# Fitting an antibody to a helical face of a glycosyltransferase

An arginine on a helical face of the target sits close to another arginine on the starting antibody, positive charge beside positive charge. The target is a family 2 glycosyltransferase protein from Blastocatellia, possibly a single domain, and the binder is an antibody Fv. Nothing here is measured: structures and binding effects are all computational predictions.

Target: MDEDARVQMLHGDLLHYSVHGAAHHHRMIGERYAPLAARQMFERGRRTSPLQIALAGPAAWARSFLLKGGFRDGLAGFSIASFAAHHAFLKHLLLWERQQKKESEVRSQKSE

Starting binder: VH: EVQLVESGGGLVQPGGSLRLSCAASGFELEIYFTHWVRQAPGKGLEWVASILHFLDITYYADSVKGRFTISADTSKNTAYLQMNSLRAEDTAVYYCARDSNGALGYWGQGTLVTVSS VL: DIQMTQSPSSLSASVGDRVTITCRASQRVDDDGRLAWYQQKPGKAPKLLIYSDDKLQSGVPSRFSGSRSGTDFTLTISSLQPEDFATYYCQQNLGGTPATFGQGTKVEIK

Structure prediction before any mutation:
Amino acid sequence: MDEDARVQMLHGDLLHYSVHGAAHHHRMIGERYAPLAARQMFERGRRTSPLQIALAGPAAWARSFLLKGGFRDGLAGFSIASFAAHHAFLKHLLLWERQQKKESEVRSQKSE
Amino acid sequence: EVQLVESGGGLVQPGGSLRLSCAASGFELEIYFTHWVRQAPGKGLEWVASILHFLDITYYADSVKGRFTISADTSKNTAYLQMNSLRAEDTAVYYCARDSNGALGYWGQGTLVTVSS
Amino acid sequence: DIQMTQSPSSLSASVGDRVTITCRASQRVDDDGRLAWYQQKPGKAPKLLIYSDDKLQSGVPSRFSGSRSGTDFTLTISSLQPEDFATYYCQQNLGGTPATFGQGTKVEIK
């Protein structure tokens, strides 16, 4: 595939995506996608830590931008990687909050 | 106009494999959840699998986990359901649907999968 | 996981009747409590009627309404029309897992 043609096709799709959907996707990540992922992780007994919270975003960004070749798509590729990073960070942070709420409830029950 | 068209259904023997396709038009499949929902003859609706491609999110019903794989090809604006180790109880009409405000607002017409000896 | 129980499983009604279908969750349905209702006619794909508990999908007649009280969700048809004879399903947790449908309620002509 010609690199310029591939970049133009992806850029066009991402411009459409950015123009019509950036605020929408930001809202959906915060209201639905990350909370649902965190709930499922919590129900399956998965745990997270402050280190994992700190690294989840950068790791997802690197996977999207570097390993999946997002750097070839300019601002659009950066934007997709940034949304993936935000999702990964937020789901781990929300998982941590569920862990802390559970531990607090257990302590309260023991104190009573 | 938002459209979803399923294809790839047919007759297959138990233990066999089949790949369903969901061709999307009128929207970018990559940025919406796409769902597979099945309905056995004379029975209710059963959710099967979901994908949100741009965030690498997939979910599976327990009944199909390990046997079915949902995927997408964004260059073709198409989602797929690879069904392996098929069983008689997998016999159903398989619908492809797009998420809309937390509900399934757009549906295909369905494709029939029959698993029989 | 969450079970959705619809009642009744079937009902017979006349044109003009008020029809109520209930869907009960075995436990709290999602943190924001979102539920959807679908209509399905034989040989056709389901059609979305209600989303987010009580919001009417575009193109759906205003005789359809949804409501919620705790874990009980209700679809109401205020004045049944001939085209409303169909099977109705509730569903929770759209856009995530697990997506669970009720068993369905068949509305038949009396």
């Amino acid at each position: 595939m010609d690199e310029d043609a591939r970049v133009q096709m992806l850029h066009g799709d991402l411009l459409h995506y950015s123009v019509h959907g950036a605020a929408h996707h930001h809202r959906m990540i915060g209201e639905r996608y990350a909370p649902l992922a965190a709930r499922q992780m919590f129900e399956r007994g998965r745990r997270t830590s402050p280190l994992q919270i700190a690294l989840a975003g950068p790791a997802a960004w690197a996977r999207s931008f570097l390993l999946k070749g997002g750097f070839r798509d300019g601002l659009a590729g950066f934007s997709i990687a940034s949304f993936a990073a935000h999702h990964a960070f937020l789901k781990h942070l929300l998982l941590w909050e569920r862990q802390q709420k559970k531990e607090s409830e257990v302590r309260s029950q023991k104190s009573e | 106009e938002v459209q979803l068209v399923e294809s790839g259904g047919g007759l297959v023997q138990p233990g066999g494999s089949l790949r369903l396709s969901c061709a999307a038009s009128g929207f970018e499949l990559e940025i919406y959840f796409t769902h597979w929902v099945r309905q056995a003859p004379g029975k209710g609706l059963e959710w099967v699998a979901s994908i949100l491609h741009f965030l690498d999110i997939t979910y599976y019903a327990d009944s199909v986990k390990g046997r079915f794989t949902i995927s997408a090809d964004t260059s073709k604006n198409t989602a797929y359901l690879q069904m392996n180790s098929l069983r008689a109880e997998d016999t159903a009409v398989y619908y492809c649907a797009r998420d809309s405000n937390g509900a399934l607002g757009y549906w295909g017409q369905g494709t029939l999968v029959t698993v029989s000896s | 996981d969450i079970q959705m129980t619809q009642s009744p499983s079937s009902l017979s009604a006349s044109v003009g009747d008020r029809v109520t279908i209930t869907c009960r969750a075995s436990q709290r349905v999602d943190d924001d409590g979102r539920l959807a209702w679908y209509q399905q006619k034989p040989g056709k794909a389901p059609k979305l009627l209600i989303y987010s508990d009580d919001k009417l999908q575009s193109g759906v007649p205003s005789r359809f309404s949804g409501s919620r009280s705790g874990t009980d969700f209700t679809l109401t048809i205020s004045s049944l029309q001939p085209e409303d004879f169909a099977t109705y399903y509730c569903q929770q947790n759209l856009g995530g897992t697990p997506a669970t449908f009720g068993q369905g309620t068949k509305v038949e002509i009396k």

Those arginines are Arg32 and L:Arg34. H: and L: mark the binder's heavy and light chains, and unprefixed residues belong to the target. Numbering is sequential along each chain. Each candidate is built on, and compared with, the best design so far.

## Around Tyr33 and Phe83

Problem: What does H:L52G + L:G96Q do to affinity for the target?

Solution: It lowers predicted affinity. H:Leu52 in CDR-H2 rests on Tyr33, while L:Gly96 in CDR-L3 only grazes Leu36. Glycine leaves no side chain to meet Tyr33, a plausible cost, but the candidate cannot be placed reliably.

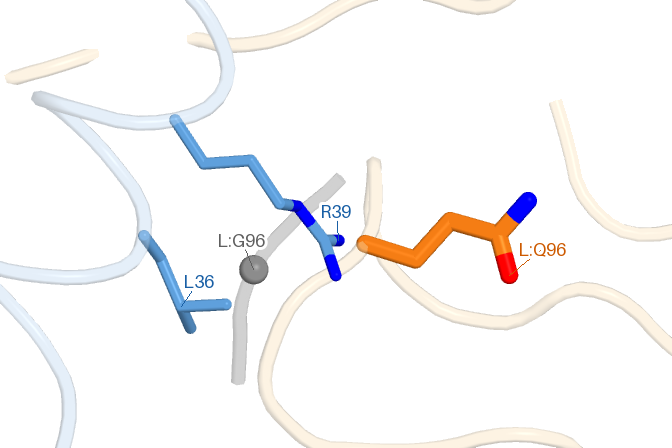
L:G96Q near Leu36 and Arg39, overlaid on the earlier pose, with old side chains gray, new ones orange and target residues blue. These views use one predicted model apiece and draw its polar contacts as dashes; the text counts only contacts that most of the models share.

Problem: Does H:F54Y + H:L55V + L:L94E reduce binding?

Solution: Yes, predicted binding falls. In CDR-H2, H:Phe54 lies against His25 and Phe83, and H:Leu55 against Ile29, Tyr33, Ala84 and His87; L:Leu94 brushes Arg32. Valine may be too short, though with no dependable pose no edit can be singled out.

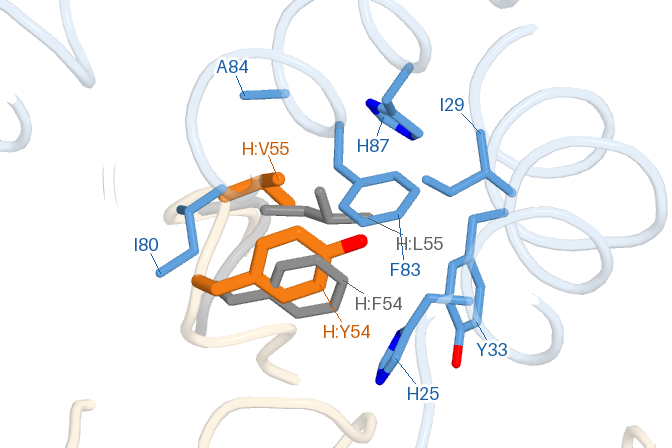
H:F54Y + H:L55V among His25, Tyr33, Phe83 and His87.

Problem: Would you expect H:E30D + H:L52R to loosen the binder's hold?

Solution: Yes, the modelled hold loosens. H:Glu30 in CDR-H1 hardly reaches Ile80, so suspicion falls on putting charged arginine in leucine's place beside Tyr33. The new contacts are uncertain.

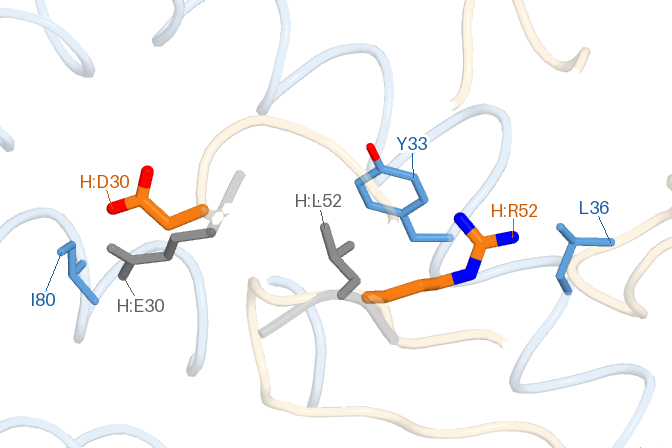
H:E30D + H:L52R overlaid on the earlier pose near Tyr33 and Ile80.

Problem: Suppose H:F54I + L:L94F were present. Would this become a poorer binder?

Solution: Yes, a poorer one is predicted, with no clear pose. Isoleucine lacks the flat ring that meets His25 and Phe83, though extra bulk at L:94, near Arg32, could also be responsible.

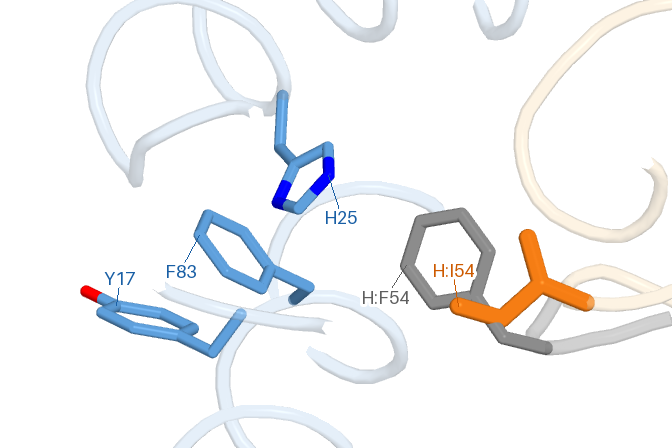
H:F54I beside Tyr17, His25 and Phe83.

## Arg32 and the basic residues near CDR-H2

Problem: Does H:E28D + H:G102F strengthen binding?

Solution: Yes, predicted binding strengthens, and both edits are kept. In CDR-H3, H:Gly102 only skims Arg32, whereas phenylalanine covers Met28 and Arg32, plausibly filling empty space. H:28 goes from no steady contact to grazing His16, and H:Tyr32 settles against His25. The ring is the likelier contributor, but is not tested alone.

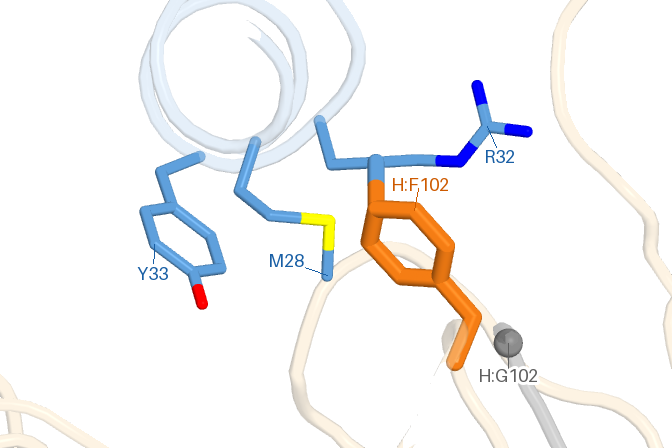
H:G102F beside Met28, Arg32 and Tyr33.

Problem: Does H:I57E + L:N93F + L:G96D confer improved recognition?

Solution: Yes, predicted recognition improves greatly, and all three edits are carried forward. Glutamate at H:57 keeps isoleucine's packing on His87, adding a hydrogen bond to it and a salt bridge to Lys91. L:93, previously unengaged, lays a ring on Arg32, and L:Asp96 meets Arg39, Gln40 and Glu43.

The pose shifts: H:Asp99 pairs with Arg32, H:Phe33 reaches Arg32 and Leu36, and L:Arg34 leaves Arg32. Better charge matching probably helps, though the credit cannot be divided.

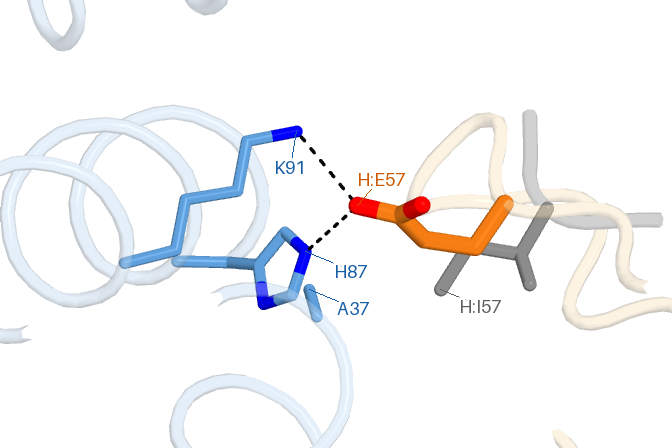
H:I57E beside Ala37, His87 and Lys91.

Problem: What does H:F27I + H:D56E + H:E57K do to affinity?

Solution: It sharply lowers computed affinity. H:27 has no steady contact either way, and H:Glu56 retains aspartate's salt bridges to Arg63 and Lys68. Lysine at H:57 gives up His87 and Lys91 and merely brushes Tyr33 and Ala37 in a shifted pose. Charge reversal near Lys91 is the likeliest cause.

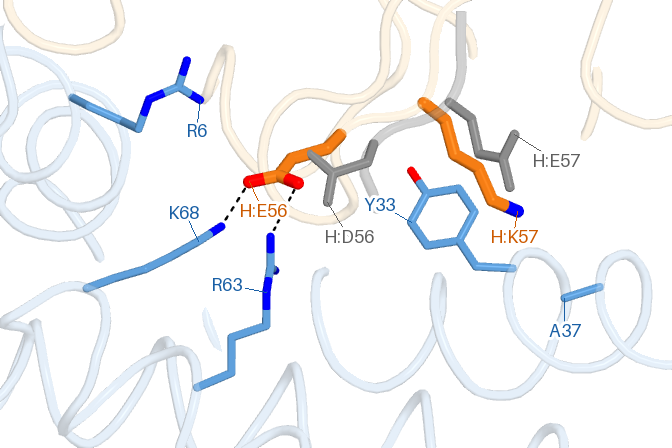
H:D56E + H:E57K near Tyr33, Arg63 and Lys68, with the old binder overlaid on the new pose.

Problem: Does L:F93D reduce binding?

Solution: No, predicted binding holds, and phenylalanine stays. Aspartate trades packing on Arg32 for a salt bridge. The pose shifts, pairing L:Asp30 with Arg98 but separating L:Asp96 from Arg39, so gains and losses may cancel.

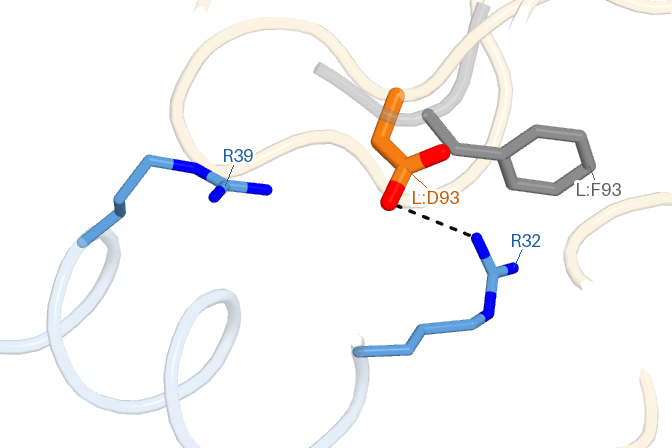
L:F93D beside Arg32 and Arg39.

Problem: Would you expect H:L55R + H:Y59F + L:L94I to loosen the hold?

Solution: Yes, the predicted hold loosens greatly, leaving no trustworthy pose. Arginine may fit badly where leucine nestles among Tyr33, Ala84 and His87. However, H:Tyr59, against Leu36 and Gln40, also loses its hydroxyl, and L:94 changes shape near Arg39.

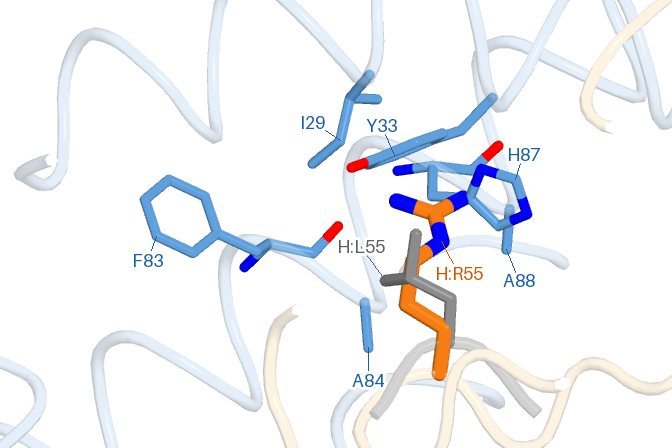
H:L55R overlaid on the earlier pose among Tyr33, Ala84 and His87.

Problem: Suppose H:D56L were present. Would this become a poorer binder?

Solution: No, it is predicted to be about as good, and aspartate stays. Leucine exchanges the salt bridges to Arg63 and Lys68 for packing on Arg63, while H:Ile31 gains Ile80. Those charge pairs appear replaceable.

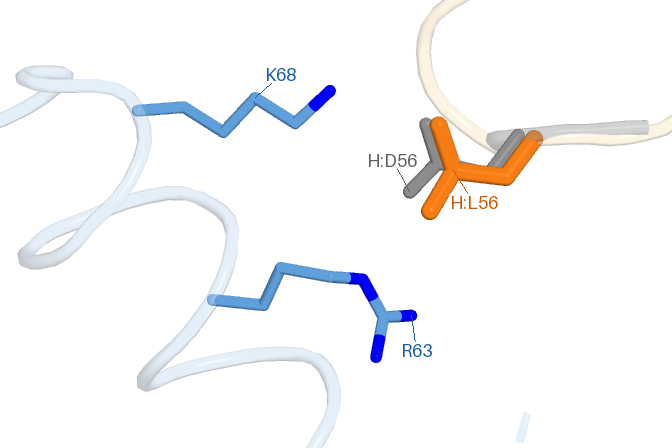
H:D56L beside Arg63 and Lys68.

## His25, Tyr33 and their neighbours

Problem: Does H:I31Y + H:F102Q + L:R34S strengthen binding?

Solution: No, predicted binding gets much weaker. Tyrosine may crowd His25, where H:Ile31 sits, and glutamine removes the ring lying on Met28, Glu31 and Arg32. L:Arg34 only grazes Glu31. Without a reliable pose, the cause stays open.

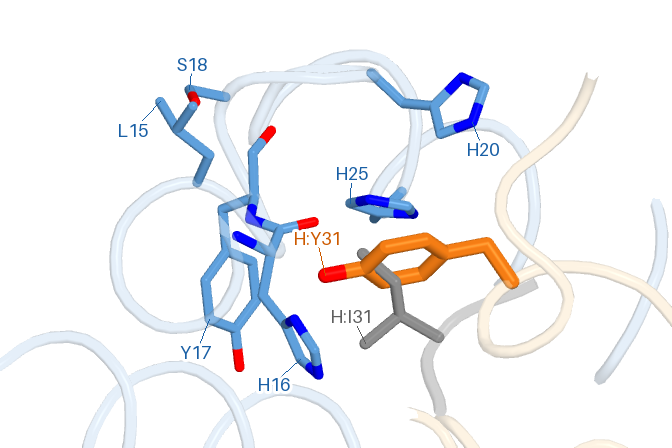
H:I31Y near Tyr17, His20 and His25.

Problem: Does H:Y32S + H:D99Q + L:L94Q confer improved recognition?

Solution: No, modelled recognition worsens greatly. Serine loses tyrosine's contact with His25, and H:Gln99 swaps the Arg32 salt bridge for a hydrogen bond to Tyr33. L:94 moves from brushing Arg39 to a backbone hydrogen bond with Arg32. The shifted pose pulls H:Phe33 off Arg32 and Leu36, and the new bonds apparently cannot compensate.

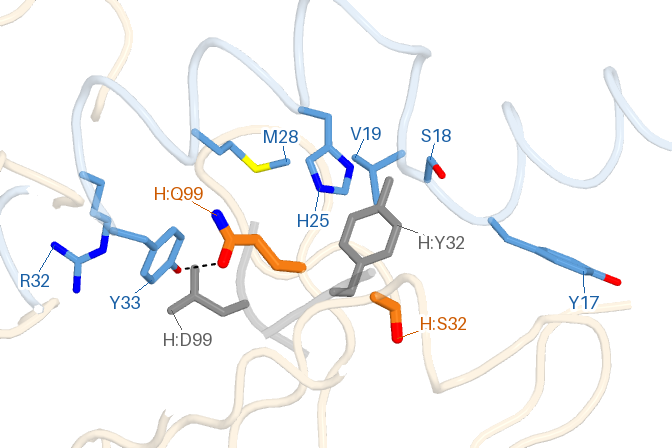
H:Y32S + H:D99Q near His25, Arg32 and Tyr33.

Problem: What does H:L52D do to affinity?

Solution: It lowers predicted affinity steeply, and the pose becomes uncertain. This lone edit replaces the leucine on Tyr33 with a short, charged group. Together with the glycine and arginine candidates, it suggests that H:52 needs nonpolar bulk.

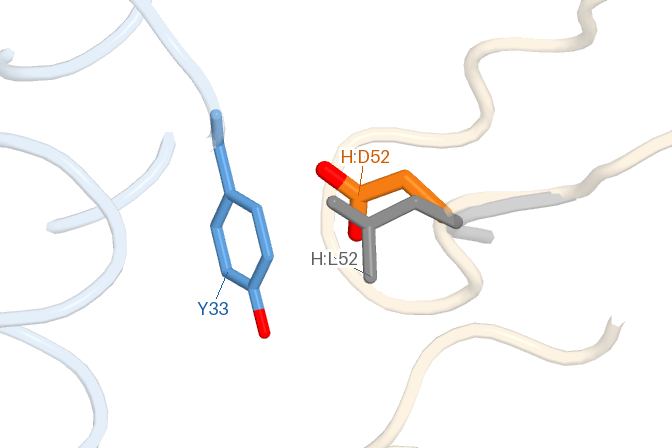
H:L52D overlaid on the earlier pose beside Tyr33.

Problem: Does H:F54Y reduce binding?

Solution: No, it increases predicted binding and is kept. Phenylalanine at this stage rests on Ile80; tyrosine reaches Phe83 too, and H:Leu55 gains Ile29, suggesting a snugger loop. The earlier loss involving this edit may reflect its companions or the older pose.

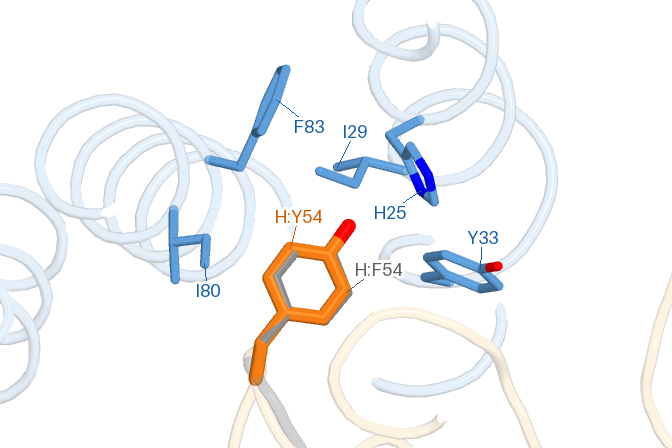
H:F54Y near Ile29, Ile80 and Phe83.

Problem: Would you expect H:F33N to loosen the hold?

Solution: Yes, the computed hold loosens greatly, with no dependable pose. H:Phe33 in CDR-H1 spans Arg32, Tyr33 and Leu36, a surface that small, polar asparagine probably cannot cover.

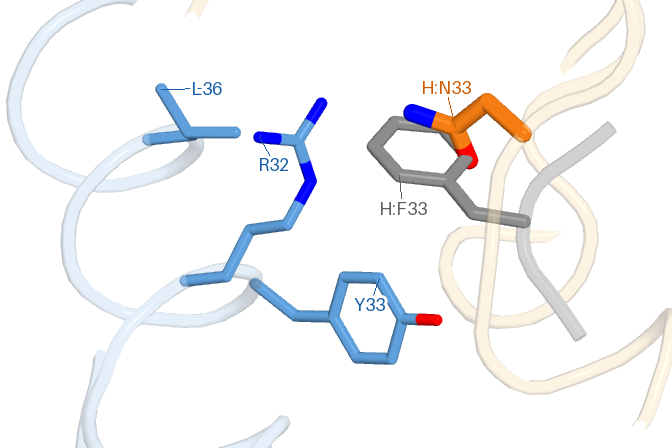
H:F33N beside Arg32, Tyr33 and Leu36.

## From Phe83 across to Arg39 and Arg27

Problem: Suppose H:Y54F + H:D56N + L:G95N were present. Would this become a poorer binder?

Solution: Yes, a poorer one is expected. H:54 loses Phe83, and H:Leu55 loses Ile29, undoing tyrosine's gains. H:Asn56 only brushes its former salt-bridge partners, Arg63 and Lys68, and L:Asn95 loses glycine's backbone hydrogen bond to Arg39. Each may contribute.

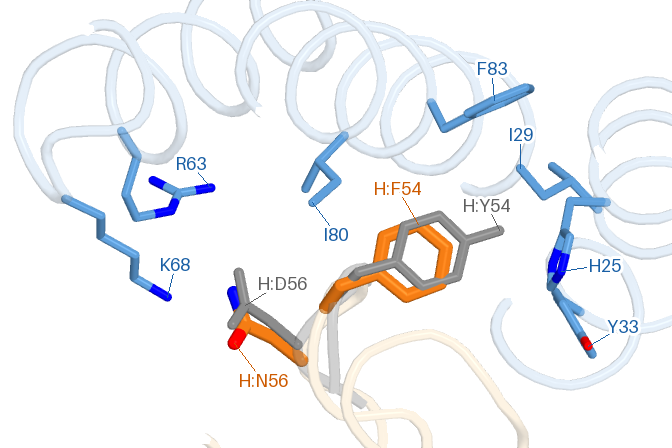
H:Y54F + H:D56N near Arg63, Lys68, Ile80 and Phe83.

Problem: Does H:N101D + L:F93W + L:P98E strengthen binding?

Solution: No, predicted binding gets weaker. H:101 turns its hydrogen bond with Arg27 into a salt bridge, and tryptophan still covers Arg32. But glutamate at L:98 loses proline's packing on Leu36 and backbone hydrogen bond to Arg32, while H:Tyr32 slips off His25. These losses plausibly outweigh the new charge pair.

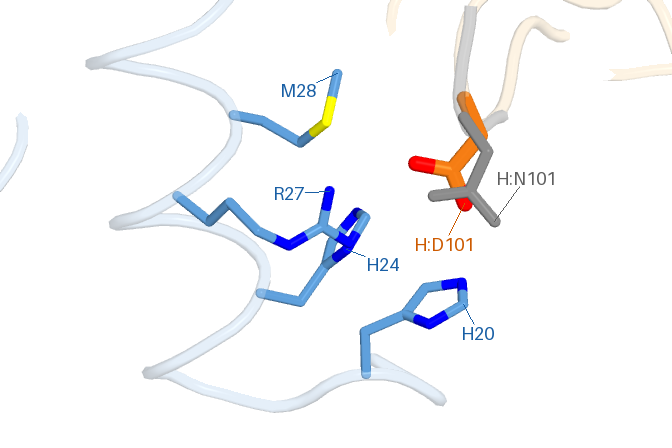
H:N101D near His24, Arg27 and Met28.

## What the target wants

The best design overall carries H:E28D + H:F54Y + H:I57E + H:G102F + L:N93F + L:G96D. Its modelled interface is confident, and it is predicted to bind far better than the start.

Final binder: VH: EVQLVESGGGLVQPGGSLRLSCAASGFDLEIYFTHWVRQAPGKGLEWVASILHYLDETYYADSVKGRFTISADTSKNTAYLQMNSLRAEDTAVYYCARDSNFALGYWGQGTLVTVSS VL: DIQMTQSPSSLSASVGDRVTITCRASQRVDDDGRLAWYQQKPGKAPKLLIYSDDKLQSGVPSRFSGSRSGTDFTLTISSLQPEDFATYYCQQFLGDTPATFGQGTKVEIK

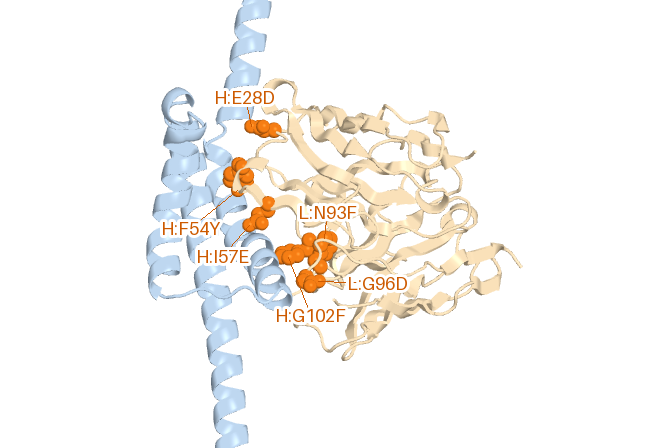
The final complex, with the target pale blue, the binder pale orange and side chains that differ from the start as orange spheres.

The predictions favor surrounding Arg32 with rings at H:33 and H:102, an acid at H:99, and either phenylalanine or aspartate at L:93. They favor leucines at H:52 and H:55 against Tyr33, tyrosine at H:54 against Ile80 and Phe83, and glutamate at H:57 facing His87 and Lys91. H:56 accepts aspartate or leucine.

The favored design also keeps H:Ile31 and H:Tyr32 on His25, and L:Gly95 and L:Pro98 for backbone hydrogen bonds. Single edits support only the conclusions at H:33, H:52, H:54, H:56 and L:93; the rest are inferred from combinations.

The predictions argue against small polar or charged side chains in place of the nonpolar ones around Tyr33, against positive charge near Lys91, and against gaining a salt bridge at the cost of packing and backbone bonds elsewhere.